The target was a bacterial RES domain-containing protein.

Target sequence: MDITAYRLVPRKHADTAFTGTGARLYGGRWNSPGTAVVYTSESLALCCLEIFVHLPSYKLLQGYVYIKVHFDSALVLEAELPDGWNARPISGSSQAIGNRWVSDGRFPVLKVPSVIIPEGVNYLLNVAHPDVHHIKQEPAADMTFDPRLQKG

Starting minibinder sequence: MLEEVIRLLRSDPDFRAEFLRFFEEFDGDPDEFAEFFRMDADVDGPDELRELWDILKELAREERR

Modelled complex:
């Protein structure tokens, strides 16, 4: 089964969108610092929501591009969720899930819920996994927004 | 997370060099730096990212000596 996921990045970072540098340098909700992980979402709409919660204005998304990726569902591990996986501030329990997924090295993709909308799905990519080359990337593309989202 | 990053900056020369090289790409813009990390891997903590910025700025100054 083919899965499509989306990554939304500032245009200036499009060429390095799949290096996992931010997660490696600072960590993320699902990984500790030191591990190159790329965060993607099941839909472009969810990508936008994941970014909007950090932005003071929707107009800032005009500087972003999106990249679609495709992979077989056989490459995916579904995370077992501990208590506190959605904590704010980020708890060690969610990071431990991702750290174990990386160290086990069995699957290149981890399926986790979105903290923003828990029925939504995010897909994490382990950059160092040898099967990552089976994930097909499309070229970066511009987003089109309804004019009601762009206030001047 | 900041404590772990600081430990790596002190103990891992390759990690430190990579972080400082990446830090320079933001052209002295702490707000763009913080925005990148918050969006890249779904992190919170704007105060911690500002503190990290100040630490990296000091480390970059020391490397030029």
């Amino acid at each position: 089964m083919d899965i499509t996921a989306y990554r939304l990045v500032p245009r200036k970072h499009a060429d390095t969108a799949f290096t996992g540098t931010g997660a490696r340098l600072y960590g993320g909700r699902w990984n500790s610092p030191g591990t190159a992980v790329v965060y993607t979402s099941e839909s472009l709409a969810l990508c936008c929501l994941e970014i909007f919660v950090h932005l003071p204005s929707y107009k800032l998304l005009q500087g972003y591009v999106y990249i679609k990726v495709h992979f077989d569902s056989a490459l995916v591990l579904e995370a077992e969720l501990p208590d506190g996986w959605n904590a704010r501030p980020i708890s060690g329990s969610s990071q431990a899930i991702g750290n174990r997924w990386v160290s086990d090295g069995r699957f290149p993709v981890l399926k986790v819920p979105s903290v923003i909308i828990p029925e939504g799905v995010n897909y994490l990519l382990n950059v160092a996994h040898p099967d990552v080359h089976h994930i097909k990337q499309e070229p970066a593309a511009d987003m089109t927004f309804d004019p009601r989202l762009q206030k001047g | 997370m900041l404590e772990e990053v600081i430990r790596l900056l002190r103990s891992d020369p390759d990690f430190r060099a990579e972080f400082l090289r990446f830090f320079e790409e933001f052209d002295g813009d702490p707000d763009e730096f913080a925005e990148f990390f918050r969006m890249d891997a779904d992190v919170d903590g704007p105060d911690e990212l500002r503190e990290l910025w100040d630490i990296l700025k000091e480390l970059a100054r020391e490397e030029r000596r």

All structures and effects were computed rather than measured, with each effect judged by comparing predicted interfaces.

The first candidate carried the binder replacements Met1Gly/Phe19Lys/Asp42Asn. Met1 had rested on target Tyr26, Gly27, Gly28 and Ile90, Phe19 on target Leu25, and Asp42 had paired with target Arg29 near the like-charged Glu50. The set was predicted to destabilize the complex severely. No reliable pose emerged, perhaps because two hydrophobic side chains went at once.

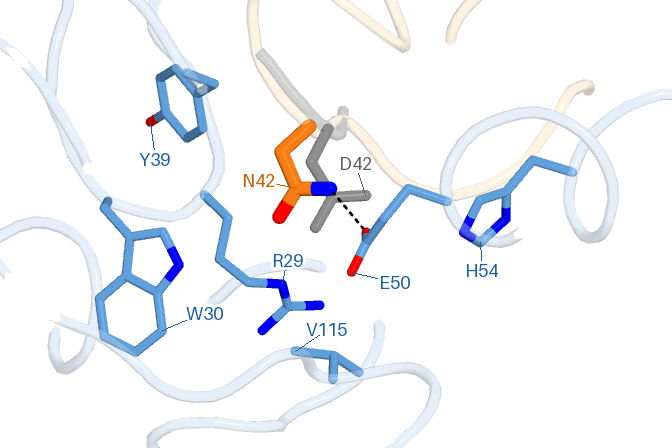
Asp42Asn is shown near target Arg29 and Glu50, with the old side chain gray, the new one orange and target residues blue. These views use one predicted model apiece and draw its polar contacts as dashes; the text goes by what most predictions agree on, which may be fewer bonds.

Glu32Trp replaced a glutamate that formed a salt bridge with target Lys12. The prediction was a less stable complex. The tryptophan lay against target Pro10, Lys12 and His13 and hydrogen-bonded to His13, but this apparently did not repay the lost charge pair and hydrogen bonds to the target backbone.

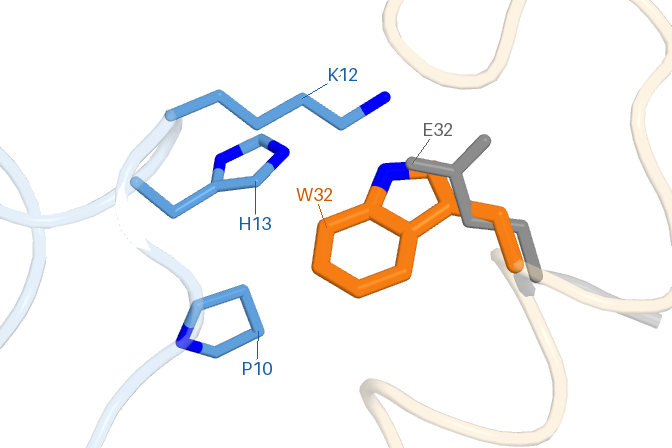
Glu32Trp is shown with target Pro10, Lys12 and His13.

In Phe36Val/Asp44Glu, the phenylalanine had covered target His13 and Gly22, and the aspartate had paired with target Arg88. Together the replacements were predicted to destabilize the complex. Val36 reached only His13, while Glu44 traded the salt bridge for contacts with target Pro89 and the Ile90 backbone. Either loss could have been responsible.

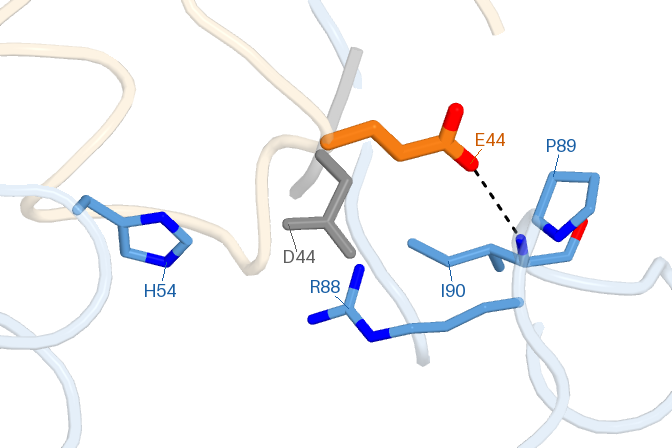
Asp44Glu appears beside target Arg88, Pro89 and Ile90.

Phe22Tyr/Phe37Trp enlarged two binder rings, the first touching target Thr21 and Leu25, the second target Gly22, Leu25 and Tyr26. Strong destabilization was predicted. Tyr22 kept its partners, but Trp37 retained only Tyr26, and binder Asp40 and Ala41 each lost a bond to the target backbone. The indole may have been too bulky.

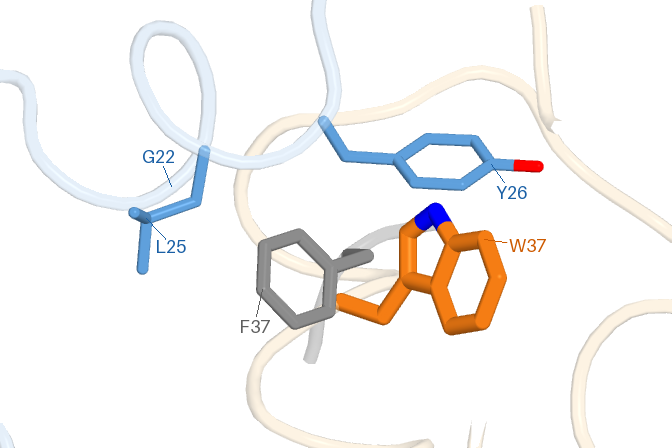
Phe37Trp is drawn with target Gly22, Leu25 and Tyr26.

Glu18Arg/Phe36Asn/Ala41Tyr altered the binder's salt bridge to target Arg24, its ring on target His13, and an alanine that touched target Ala23 and Tyr39 and shared a backbone hydrogen bond with Arg29. The modelled complex was greatly destabilized and had no dependable pose. Charge repulsion, lost packing and crowding were all plausible causes.

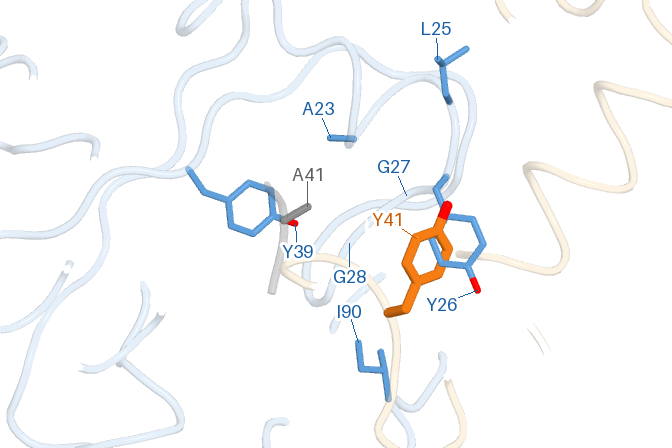
Ala41Tyr is overlaid on the earlier pose, near target Ala23 and Tyr39.

Val5Leu/Phe19Leu changed a valine lying against target Tyr26 and Pro33 and the ring on target Leu25. The pair was predicted to destabilize the complex sharply. Both leucines kept those partners, yet binder Ala41 lost target Arg29 and Tyr39, suggesting that altered side-chain shapes had shifted the binder's seating.

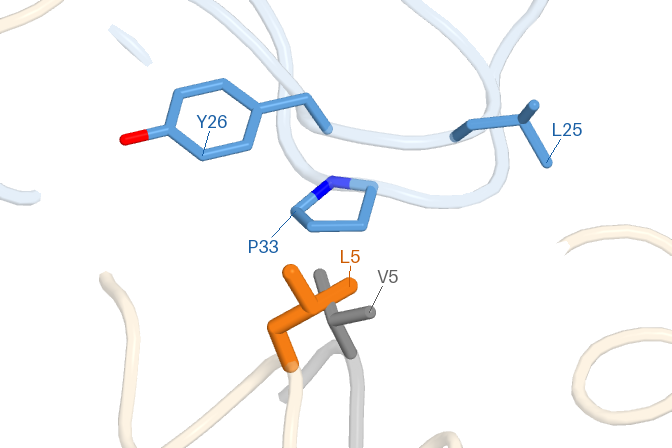
Val5Leu is shown among target Leu25, Tyr26 and Pro33.

Glu18Lys/Phe37Tyr/Asp42Asn replaced the acids paired with target Arg24 and Arg29 and added a hydroxyl to the ring on target Gly22, Leu25 and Tyr26. Predicted stability fell steeply, and the binder could not be placed with confidence. A lysine facing Arg24 may have been repelled, although none of these replacements was tested separately.

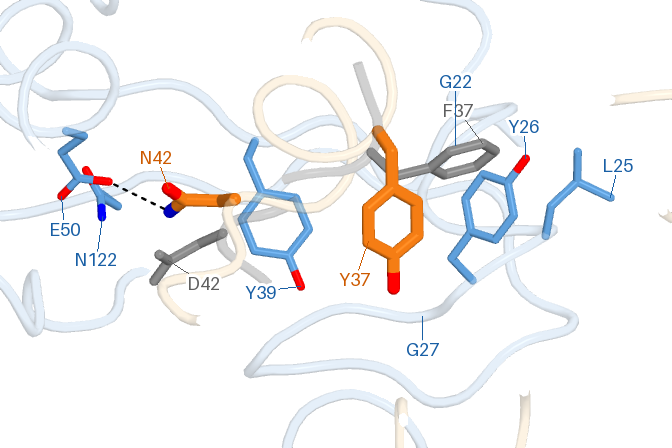
Asp42Asn and Phe37Tyr appear with target Gly22, Leu25, Tyr26, Tyr39 and Glu50.

Glu48Trp exchanged a glutamate in the binder's fourth helix that hydrogen-bonded to target Tyr26. It was predicted to destabilize the complex greatly. The tryptophan leaned on Tyr26 instead, while the third helix, possibly displaced by the added bulk, lost contacts with target Ala23 and Ile51.

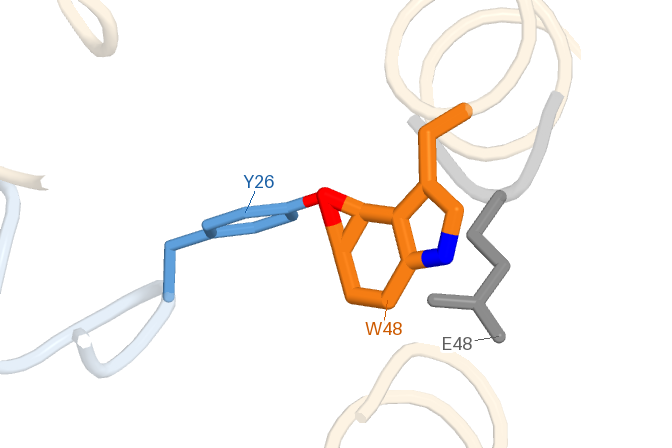
Glu48Trp is drawn beside target Tyr26.

In Glu18Gln/Phe36Leu, the glutamate had met target Arg24 and Leu25, and the phenylalanine target His13 and Gly22. The computed effect was destabilizing. Gln18 offered Arg24 only a hydrogen bond and Leu36 no longer reached Gly22, so either reduced contact may have contributed.

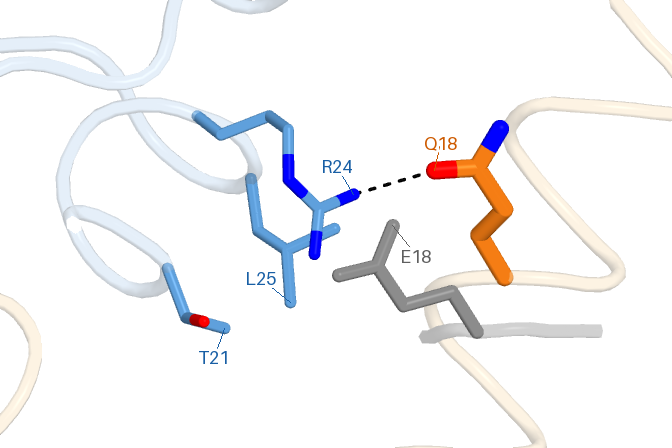
Glu18Gln is shown with target Thr21, Arg24 and Leu25.

Next came Phe15Glu/Asp40Gln/Asp42Glu. Phe15 had touched target Leu25, Asp40 had engaged target Arg7 and the backbone of Gly22 and Ala23, and Asp42 had paired with target Arg29. Severe destabilization was predicted, with no trustworthy pose. Placing a charge against leucine and neutralizing Asp40 were both likely costs.

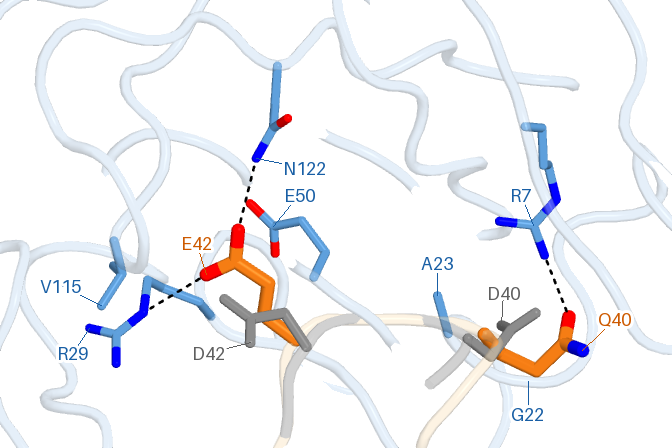
Asp42Glu and Asp40Gln appear with target Arg7, Gly22, Ala23, Arg29 and Glu50.

Glu18Asp shortened the second-helix acid that paired with target Arg24 and touched Leu25. This candidate was predicted to stabilize the complex and succeeded the starting design as the incumbent. Asp18 kept the salt bridge and packed against Arg24 instead of Leu25. The shorter reach probably suited the arginine, even though binder Glu48 lost its bond to target Tyr26.

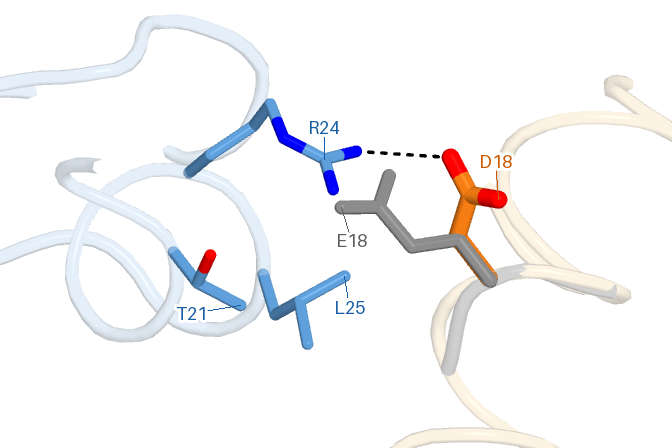
Glu18Asp is drawn with target Thr21, Arg24 and Leu25.

Built on that incumbent, Met1Leu/Phe37Met/Asp44Gln changed the methionine on target Tyr26, Gly27 and Gly28, the ring on target Gly22, Leu25 and Tyr26, and the acid paired with target Arg88. The modelled complex was far less stable. Leu1 added target Pro33, but Met37 held only Tyr26 and Gln44 merely grazed the target. The lost packing and charge pair may both have mattered.

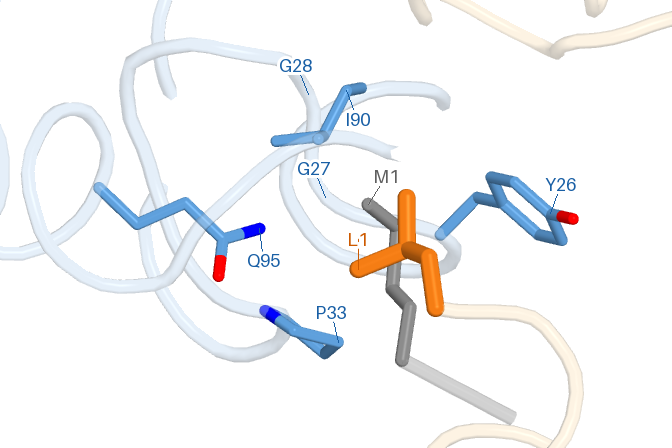
Met1Leu is shown with target Tyr26, Gly27, Gly28 and Pro33.

Met39Asn/Asp42Gln replaced a methionine lying against target Ile51, His54, Leu55 and Tyr64 and the aspartate that paired with target Arg29 close to Glu50. Predicted to stabilize the complex, it became the incumbent. Asn39 kept Ile51 and hydrogen-bonded to Tyr64, while Gln42 settled against target Tyr39 and Glu50. Relief of repulsion from Glu50 may have outweighed the lost salt bridge, though neither replacement was isolated.

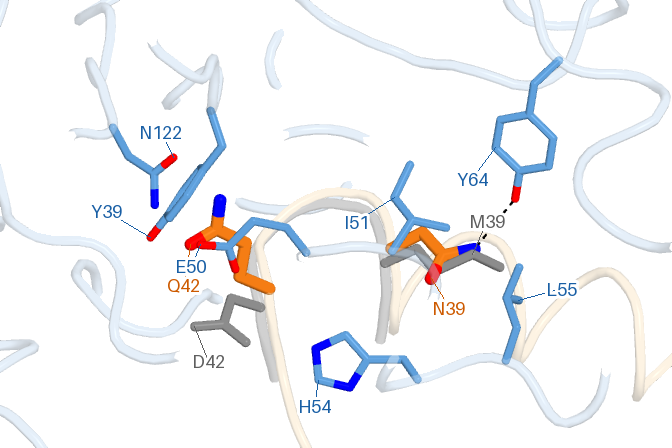
Asp42Gln and Met39Asn appear with target Tyr39, Glu50, Ile51 and Tyr64.

In Ala41Lys/Gln42Trp/Glu48Val, the alanine had met target Ala23, Arg29 and Tyr39, the glutamine target Tyr39 and Glu50, and the glutamate target Tyr26. The candidate was predicted to destabilize the complex heavily. Lys41 kept only Tyr39, and Trp42 and Val48 scarcely reached the target. Larger side chains at 41 and 42 probably pushed this stretch away, as binder Asn39 and Asp40 lost contacts too.

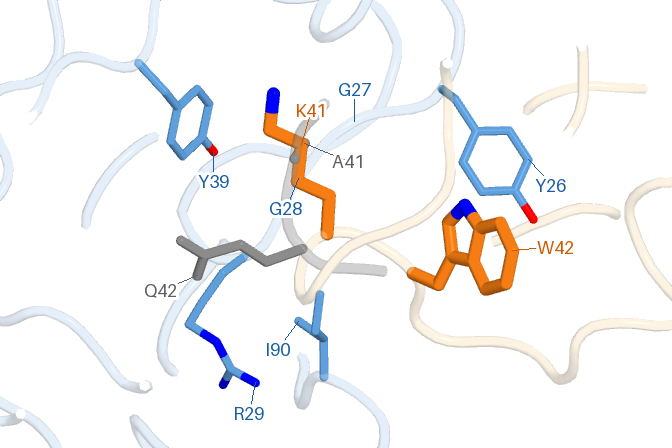
Ala41Lys and Gln42Trp are shown near target Arg29, Tyr39 and Ile90, with the old binder overlaid on the new pose.

Phe36His/Ala41Gly changed the ring on target His13 and Gly22 and the alanine against target Ala23 and Tyr39. A large loss of stability was computed. His36 only brushed its partners, and Gly41 retained just the backbone bond to target Arg29, so thinner packing was a plausible cause.

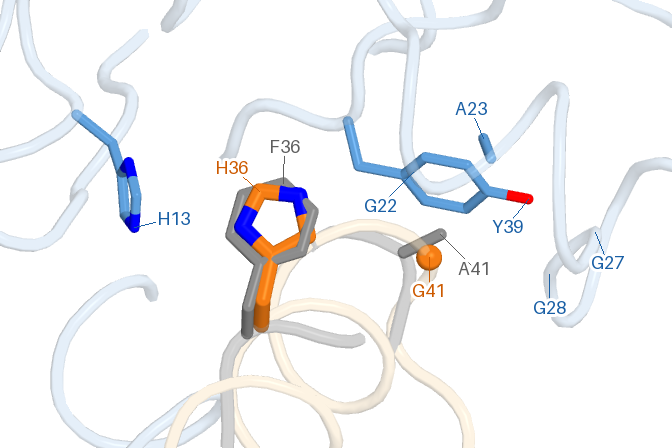
Ala41Gly and Phe36His are drawn with target His13, Gly22, Ala23 and Tyr39.

Ala41Gly alone removed the methyl group that touched target Ala23 and Tyr39. It too was predicted to destabilize the complex strongly. The backbone bond to target Arg29 survived, but binder Asp40 lost a backbone hydrogen bond with target Arg7. In this sequence, glycine may have loosened the end of the third helix.

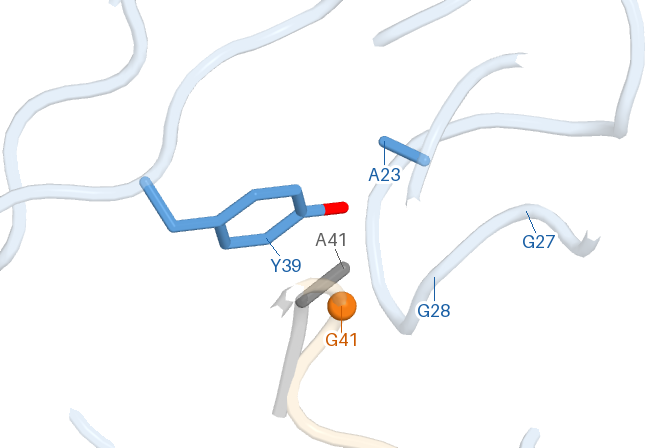
Ala41Gly appears beside target Ala23, Gly27, Gly28 and Tyr39.

Glu32Tyr/Gly45Phe replaced the acid paired with target Lys12 and a loop glycine that skimmed target Tyr26. Predicted stability dropped far below the incumbent's. Tyr32 lay on target Lys12 and His13, and Phe45 on target Pro89 and Ile90. As with Glu32Trp, ring packing seemed a poor exchange for the salt bridge, although the loop may also have needed glycine's flexibility.

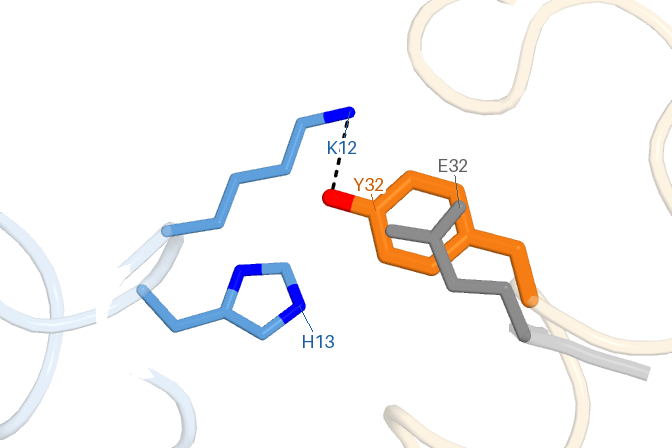
Glu32Tyr is shown with target Lys12 and His13.

Arg10Lys/Ala41Gly/Pro46Leu changed the alanine on target Ala23 and Tyr39 along with two helical residues that made no lasting target contact. The combination was predicted to stabilize the complex and became the incumbent. Lys10 and Leu46 stayed off the interface, and Gly41 kept its bond to target Arg29. Binder Gln42 gained hydrogen bonds with target Arg29 and Asn122, as did binder Asp27 with target Lys12, while binder Glu35 lost its bond to target Tyr64. The contacts did not clearly explain the reversal from Ala41Gly alone; the other replacements may have acted through the binder's own shape.

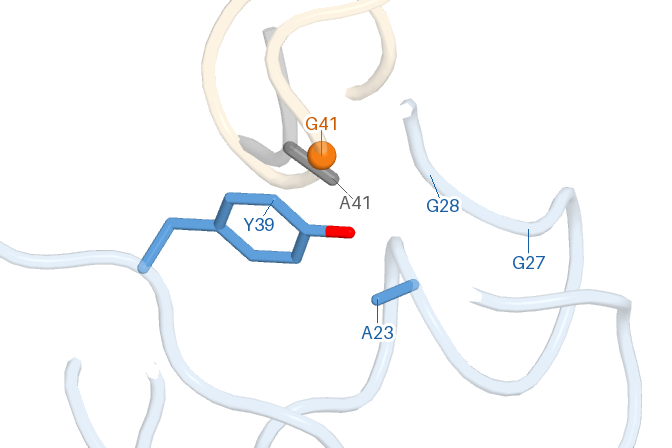
Ala41Gly is drawn with target Ala23, Gly27, Gly28 and Tyr39.

Glu35Asn/Phe36His exchanged a glutamate in faint contact with target His54 and Leu55 and the ring on target His13 and Gly22. It was predicted to destabilize the complex severely, leaving no reliable pose. Loss of the phenylalanine was the likelier cause, since every candidate lacking it had fared worse, though it was never replaced alone.

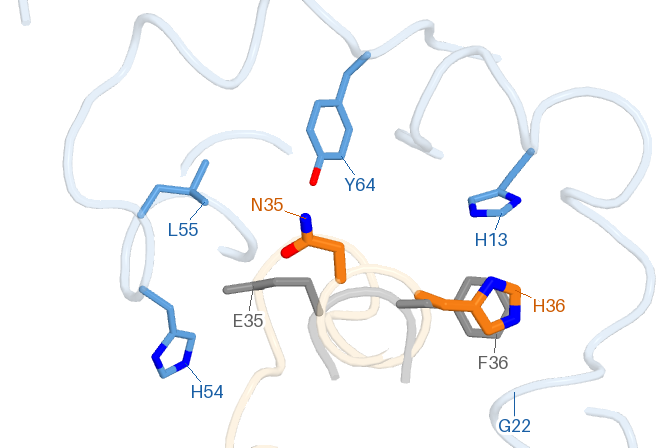
Phe36His and Glu35Asn are overlaid on the earlier pose, near target His13, Gly22, His54 and Leu55.

The best design carried Arg10Lys/Glu18Asp/Met39Asn/Ala41Gly/Asp42Gln/Pro46Leu. Its complex was confidently modelled and predicted to be far more stable than the starting one.

Final sequence: MLEEVIRLLKSDPDFRADFLRFFEEFDGDPDEFAEFFRNDGQVDGLDELRELWDILKELAREERR

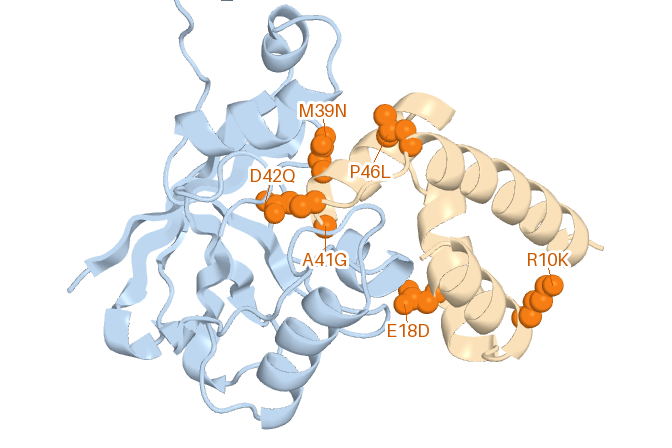
The final complex is shown with the target pale blue, the binder pale orange and the side chains that differ from the start as orange spheres.

The predictions favored a hydrophobic cover over target Leu25 and Tyr26, supplied by binder Phe15, Phe19, Phe22 and Phe37 together with Met1, Val5, Val43, Leu49 and Leu52, and extended by Phe36 onto target His13 and Gly22. Around it they favored binder acids facing target bases: Asp18 at Arg24, Glu32 at Lys12, Asp40 at Arg7, and Asp44 at Arg88 or, finally, Arg29. Neutral amides at binder positions 39 and 42 were favored as a pair, near target Ile51 and Glu50. Position 41 suited a small residue bonded through its backbone to target Arg29, with glycine favored only alongside Arg10Lys/Pro46Leu. The predictions went against candidates that put bulky side chains at binder positions 41, 42 or 48, a ring at 32 or a positive charge at 18, or that replaced the interface phenylalanines, although most of that evidence came from combined replacements.